Target, a DUF2846 domain-containing protein from Cytophagales: MKNKPIRKLFLIVIIFSLFSCERRKSLYIYISNESYDQKEVPINVFIDDSLYIEDTIHFSIVSNNFDSYVFKIDNGDHEVKVVTDNLIEIKEIDFPKENYLTILYRYKLLGQEGREFYKNLYGKDHGYDTVLNPKQILIGIEENQDHVMY

Starting design, a 66-residue minibinder: QNNDIFYRVDGFFLTEEEYDIYKKLLKEAKELGPEYVRKLKKLLKIVQELGVFEDLEVAFNKLKKQ

Structure prediction before any mutation:
Amino acid sequence: MKNKPIRKLFLIVIIFSLFSCERRKSLYIYISNESYDQKEVPINVFIDDSLYIEDTIHFSIVSNNFDSYVFKIDNGDHEVKVVTDNLIEIKEIDFPKENYLTILYRYKLLGQEGREFYKNLYGKDHGYDTVLNPKQILIGIEENQDHVMY
Amino acid sequence: QNNDIFYRVDGFFLTEEEYDIYKKLLKEAKELGPEYVRKLKKLLKIVQELGVFEDLEVAFNKLKKQ
């Protein structure tokens, strides 16, 4: 084996490998529990019927990237299924073009602060629904993200 | 389209529908002056914290009359 030419080739291969790994797109999934009345929600995420995420998500109304998940998947069309309690939401994505998913869980009942807001806004005898937001899964899809972002 | 987009506004996630409402109100607030932009952003925080975004426009319209 040749010592010095092999070292230069090895360095070139390492550099190409690092660039290739950094240029390969990843699927990013951010999950937020925006439920005022369910402070912890169990969420499962399936990609093509395989379980990728099984977690309990704590309530927050402020976005952050601490709950982001990162995966390597094959290029092409994928079915993403999100399951919480009795809810199922399904989206199809074209990876790597569509490579960032935001999953929001929303649930809100009318509480004391909400009643005060409504009284100030609409008056004392305003009729109101006790469910402000029904339980729902919302899935947003963004394209061409290279890293986890807010 | 079947694919939704979320918008980040002052640290909150808004749906496209919510963002379209907010953009409209923000345009109106800018036409009225910087005081109303500040009032709208404060009101957005209140309605987001209470989970009553659907009432943002009604609340801002009342604020404009005050």
């Amino acid at each position: 084996m040749k010592n010095k030419p092999i070292r230069k080739l090895f360095l070139i291969v390492i550099i190409f490998s690092l660039f290739s790994c950094e240029r390969r797109k990843s699927l990013y999934i951010y999950i937020s529990n925006e439920s005022y009345d369910q402070k912890e929600v169990p969420i499962n995420v399936f990609i093509d019927d395989s379980l990728y995420i099984e977690d309990t998500i704590h309530f927050s109304i402020v976005s952050n990237n601490f709950d982001s998940y990162v995966f390597k998947i094959d290029n092409g069309d994928h079915e993403v299924k999100v399951v919480t309690d009795n809810l199922i939401e399904i989206k199809e994505i074209d990876f790597p073009k569509e490579n960032y998913l935001t999953i929001l869980y929303r649930y809100k009942l009318l509480g004391q602060e909400g009643r005060e807001f409504y009284k100030n806004l609409y008056g004392k005898d305003h009729g109101y629904d006790t469910v402000l937001n029904p339980k729902q899964i919302l899935i947003g899809i963004e394209e061409n993200q290279d890293h986890v972002m807010y | 389209q079947n694919n939704d987009i979320f918008y980040r506004v002052d640290g909150f996630f808004l749906t496209e529908e919510e963002y379209d409402i907010y953009k409209k109100l923000l345009k109106e607030a800018k036409e009225l002056g910087p005081e109303y932009v500040r009032k709208l952003k404060k009101l957005l925080k209140i309605v987001q914290e209470l989970g009553v975004f659907e009432d943002l426009e009604v609340a801002f319209n009342k604020l404009k009359k005050q």

The site had a strand-and-loop side and a helical side. On the first, the binder's F6 lay against target T102, L104 and L138 to G140, while its D4 and G11 paired backbone to backbone with target I141 and S63. On the second, the binder's second and third helices covered target F117, Y118, L121 and Y122. Nothing was measured in a lab: the structures were predicted, and each effect was called from the model's rating of the interface.

The first variant swapped I to L at position 46 and D to E at position 55, and the predicted effect was positive. Binder L46 rested on target F117, as the isoleucine had. E55 kept the aspartate's hydrogen bonds to target Y118 and Y122 and also reached F117 and L121, though binder A59 and K62 stopped packing against L121. The longer acid may have fitted this aromatic patch better, but the swaps were not tested separately. Both went into the baseline, the best design so far.

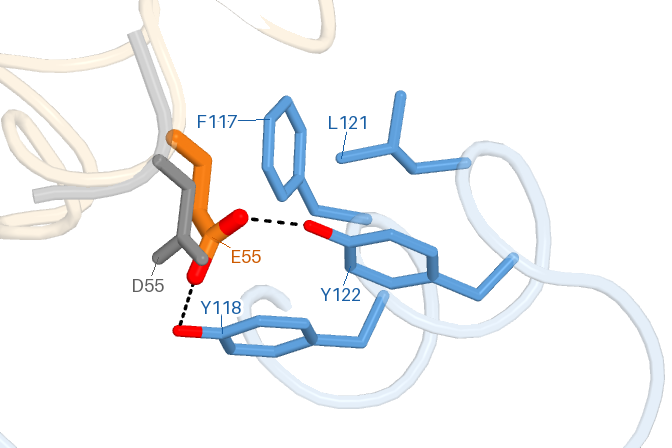
D to E at position 55 beside target F117, Y118, L121 and Y122, with the old side chain gray, the new one orange and target residues blue. Each close-up shows one of several predicted models, with close polar atoms joined by dashes; a bond that most other predictions lack is treated as absent in the text.

Next came I to K at position 5, F to M at position 13 and E to R at position 49, which together scored above the baseline. Binder K5 settled against target E142. M13 gave up several of the ring's contacts and lay on target S63 and F66, keeping the backbone hydrogen bond to R106. R49 traded packing on target I61 for a salt bridge with E113. Adding positive charge beside target glutamates plausibly helped, although no single swap could be credited. All three were kept.

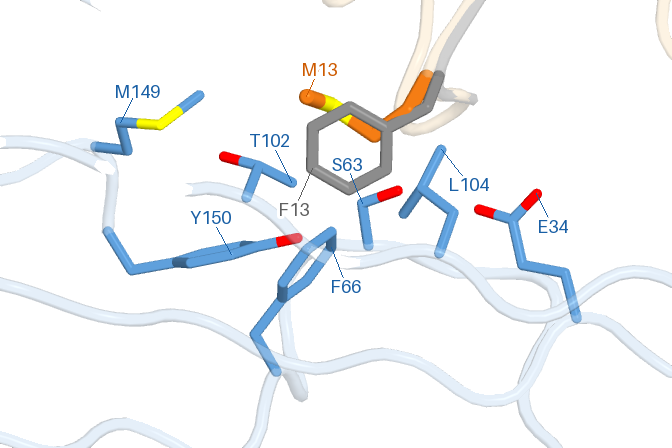
F to M at position 13, with target residues including S63, F66, T102 and L104.

Swapping V to A at position 52, alone, made the design more likely to bind, by the model. The alanine still touched target F117 and Y118 but no longer reached L132. Elsewhere, binder A59 gained contact with F117 and M13 left target S63. A smaller side chain at the beginning of the third helix probably let it sit more comfortably against the aromatic rings. A52 was carried forward.

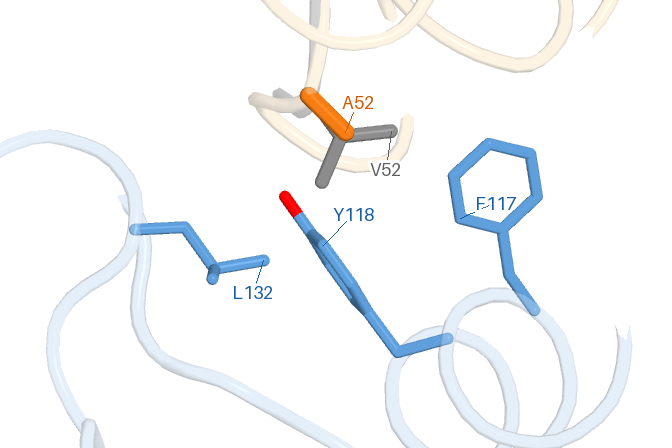
V to A at position 52, near target F117, Y118 and L132.

For Q to S at position 1 with V to P at position 58, the predicted effect was negative. Binder Q1 had only grazed target E98, and the serine made no lasting contact. V58 had packed on target L121 and Y122, which the proline hardly reached. Binder L50, A52 and A59 also each lost a contact with the target helix. Proline can disturb a helix, but this pair could not show which swap was responsible. Neither was kept.

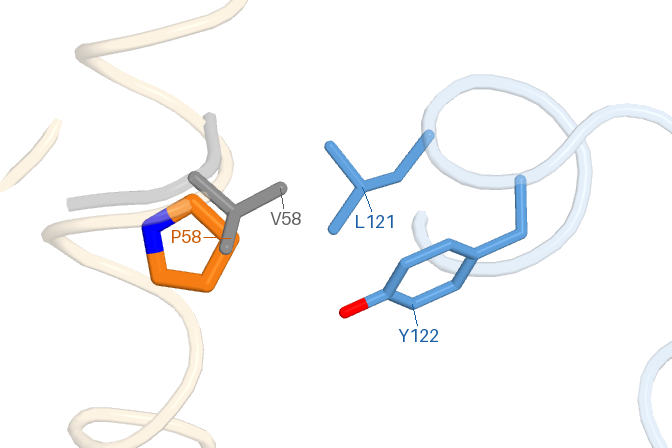
V to P at position 58, next to target L121 and Y122.

A variant with R to Q at position 8 and E to Y at position 55 scored far below the baseline and was dropped. Binder Q8 still hydrogen-bonded to target S63. Y55 covered the same target residues as the glutamate but lost the hydrogen bond to Y122, and binder L50 and A52 lost contact with target G114 and Y118, respectively. A bulky ring may have crowded the helices, though losing the arginine could also have mattered.

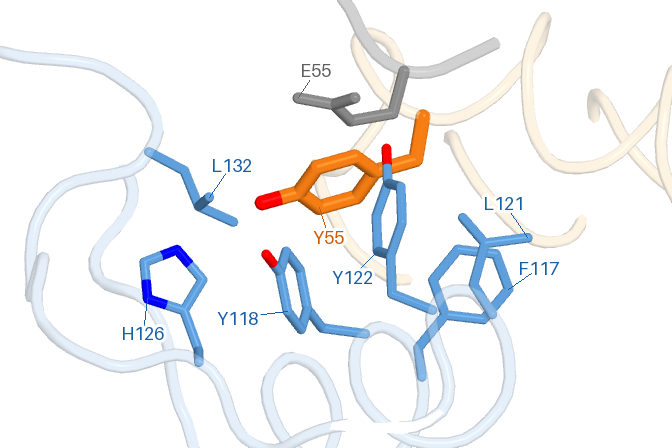
E to Y at position 55, with target F117, Y118, L121, Y122, H126 and L132.

With Q to M at position 48 and E to K at position 54, the predicted effect was positive. Position 48 stayed marginal, brushing target R106 instead of Y36. Binder E54 had had no stable partner, whereas K54 formed a salt bridge with target D129. That charge pair was the likelier source of the gain, even as binder A59 slipped off target F117. Both swaps joined the baseline.

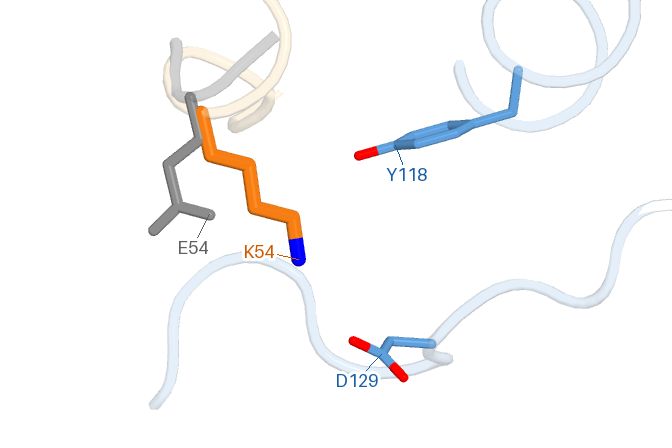
E to K at position 54, with target Y118 and D129.

V to P at position 58, now tried alone, scored about level with the baseline and was not adopted. Again the proline only skimmed target L121 and Y122, and binder A52 lost contact with F117. The valine's packing therefore seemed dispensable, at least in this updated baseline.

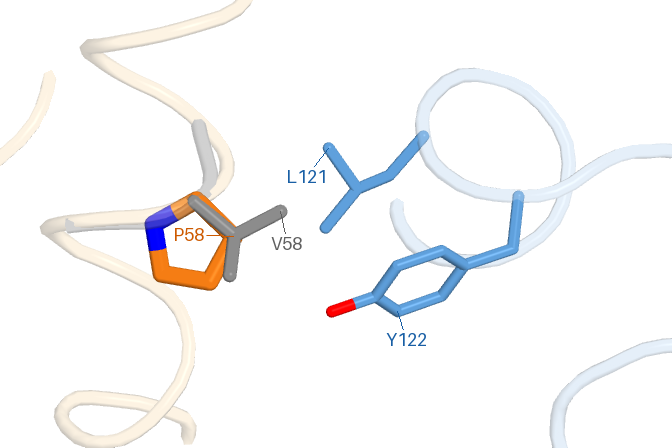
V to P at position 58, shown against target L121 and Y122.

Pairing Q to S at position 1 with L to Y at position 26 had a neutral predicted effect, so the baseline stood. The faint touch on target E98 disappeared, and binder position 26 held no contact with either side chain. Both halves of the earlier S1 and P58 pair had now been tolerated, so that loss may have depended on their combination or on the older baseline.

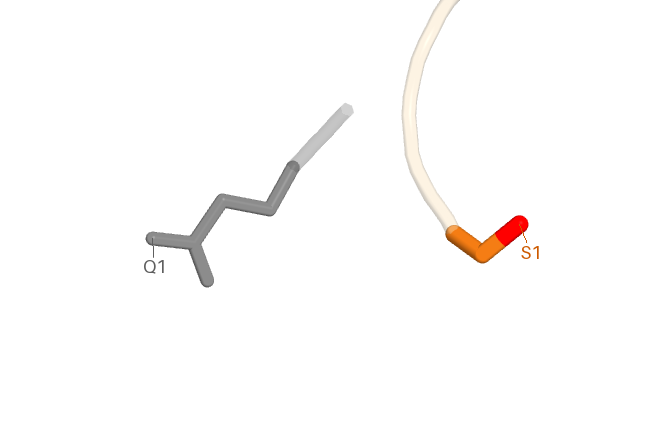
Q to S at position 1, with the old binder laid onto the new pose and no target residue close enough to draw.

Three swaps followed: Y to F at position 19, Y to F at position 22 and N to E at position 61. The design was about as likely to bind as before, by the model. None of these binder positions engaged the target before or after, which fitted the indifference to lost hydroxyls and an added charge. They were left out.

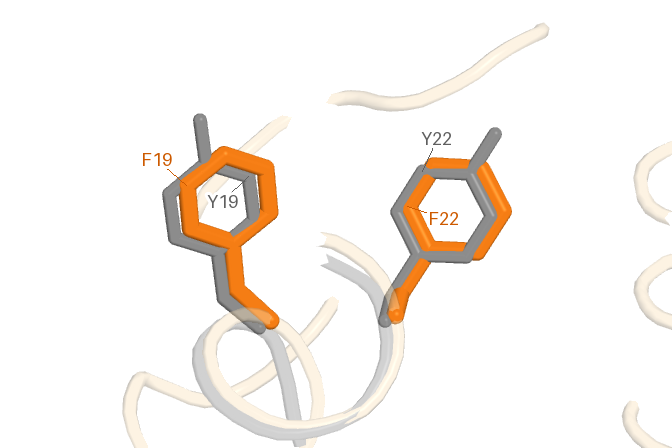
Y to F at positions 19 and 22, with no target residue near enough to draw.

K to E at position 23 scored roughly the same as the baseline and was not kept. This charge reversal in the binder's first helix had no target partner to gain or lose.

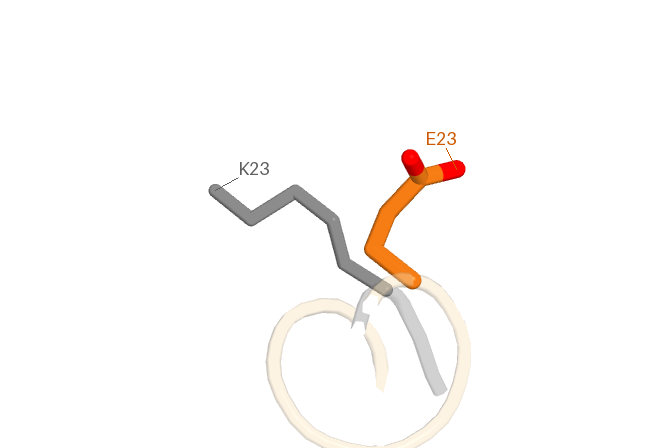
K to E at position 23, with no target residue in drawing range.

The opposite reversal, E to K at position 35, also had no clear predicted effect and was set aside. Neither side chain, on the binder's second helix, made steady contact with the target, suggesting that extra positive charge needed a nearby partner to be useful.

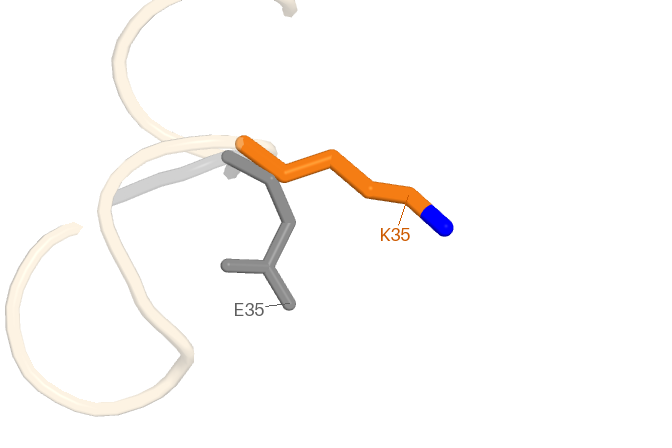
E to K at position 35, with no target residue close enough to show.

Combining V to P at position 58 with N to E at position 61 left the design scoring near the baseline, which was retained. Binder P58 again loosened contact with target L121 and Y122, and E61 found no partner. Binder K62 picked up packing on L121 while A52 lost F117, perhaps an even trade.

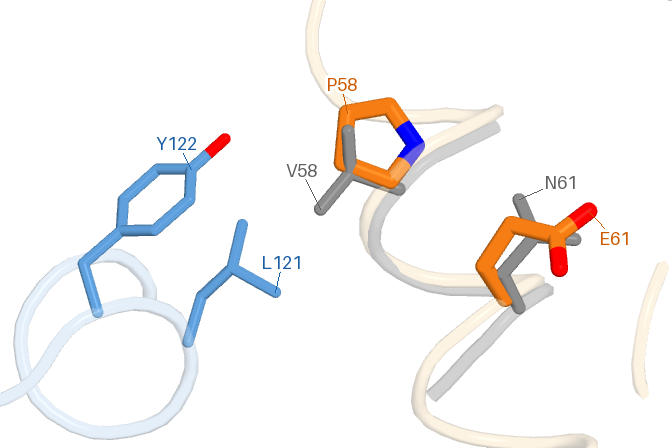
V to P at position 58 and N to E at position 61, with target L121 and Y122.

Swapping E to Y at position 18, R to Y at position 49 and K to Q at position 54 made the design less likely to bind, by the model. Each swap removed a salt bridge. Binder Y18 merely packed on target R106, Y49 met E113 through packing and a hydrogen bond, and Q54 left D129 for the backbone of L132. Binder M13 also lost its backbone bond to R106. Neutral contacts apparently did not replace the charge pairs, though the cost of each was unresolved. The variant was discarded.

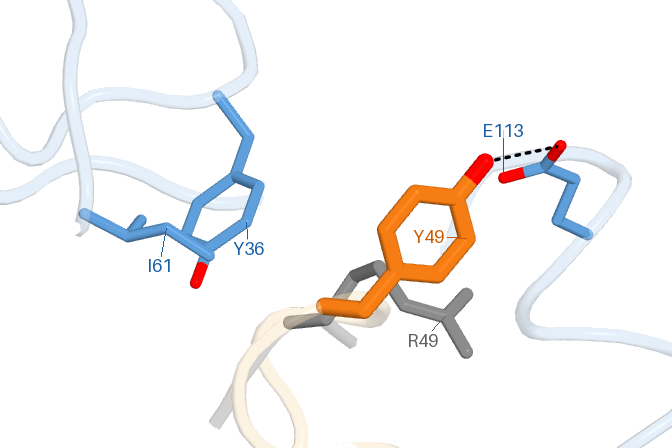
R to Y at position 49, with target Y36, I61 and E113.

The predicted effect of K to A at position 5, F to H at position 6 and L to E at position 14 was strongly negative, and none was kept. The model could not place this binder confidently, so there were no new contacts to read. In the baseline, binder K5 had leaned on target E142, L14 had just brushed R106, and F6 had covered the largely hydrophobic patch around L104 and I139. A more polar histidine on that patch was the natural suspect, but it was never tested alone.

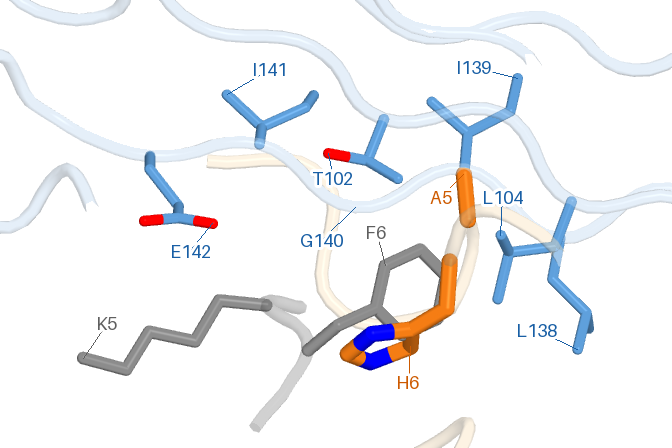
F to H at position 6 and K to A at position 5, laid onto the earlier design's pose, with target T102, L104 and L138 to E142.

N to E at position 2 scored on a par with the baseline and was passed over. This residue in the binder's opening loop had no consistent target contact in either form.

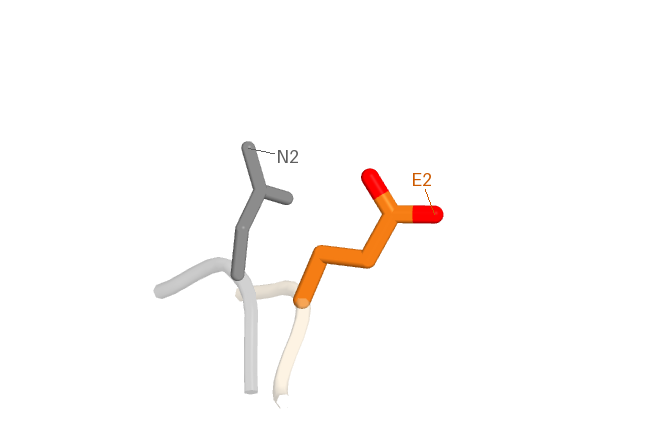
N to E at position 2, with no target residue near enough to appear.

A variant carrying R to L at position 8, K to I at position 54 and K to Y at position 62 was much less likely to bind, by the model, and was rejected. Binder L8 lost the arginine's hydrogen bonds to target S63 and N64. I54 gave up the D129 salt bridge for a glancing touch on Y118, and Y62 packed on target L121 in place of a hydrogen bond to the N120 backbone. These spots seemed to prefer polar partners, although the swaps shared the blame.

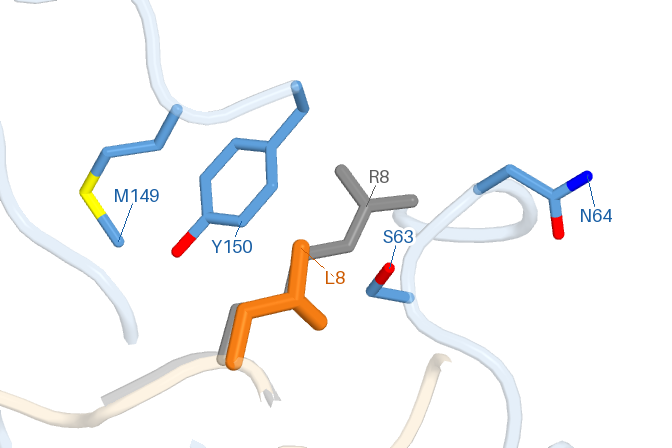
R to L at position 8, with target S63, N64, M149 and Y150.

The best design overall was the baseline reached when M48 and K54 were added, which also carried K5, M13, L46, R49, A52 and E55. It scored far above the start, with a confident predicted interface: QNNDKFYRVDGFMLTEEEYDIYKKLLKEAKELGPEYVRKLKKLLKLVMRLGAFKELEVAFNKLKKQ

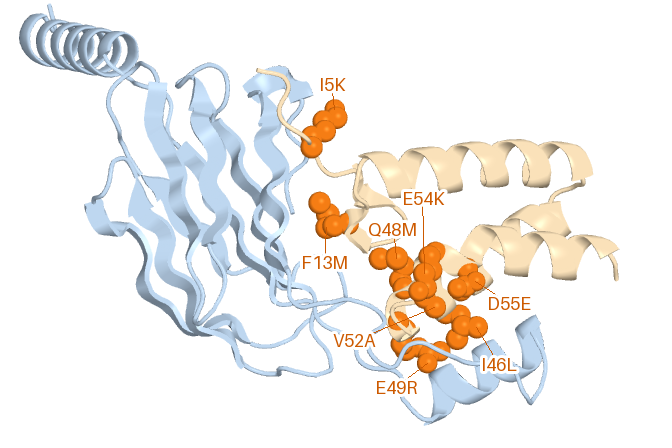
The final complex, with the target pale blue, the binder pale orange and the side chains that differ from the start as orange spheres.

On the target's strand-and-loop side, the predictions favored a hydrophobic ring at binder position 6 over L104 and L138 to G140, with backbone pairing from binder positions 4 and 11 to I141 and S63. The best design also placed M13 against target F66, L104 and Y150, and R8 within hydrogen-bonding reach of S63 and N64. On the helical side, they favored aliphatic residues at binder positions 46, 47 and 50 against F117, a small alanine at 52, and a glutamate at 55 bonding to Y118 and Y122. Around these patches they favored matched charges: binder E18 with target R106, R49 with E113, and K54 with D129.

The predictions argued against variants that stripped those charge pairs, replaced R8, put a bulky ring at 55 or made position 6 more polar, though all those swaps came in combinations. Proline at 58 never helped, and changes at binder positions away from the target made no clear predicted difference.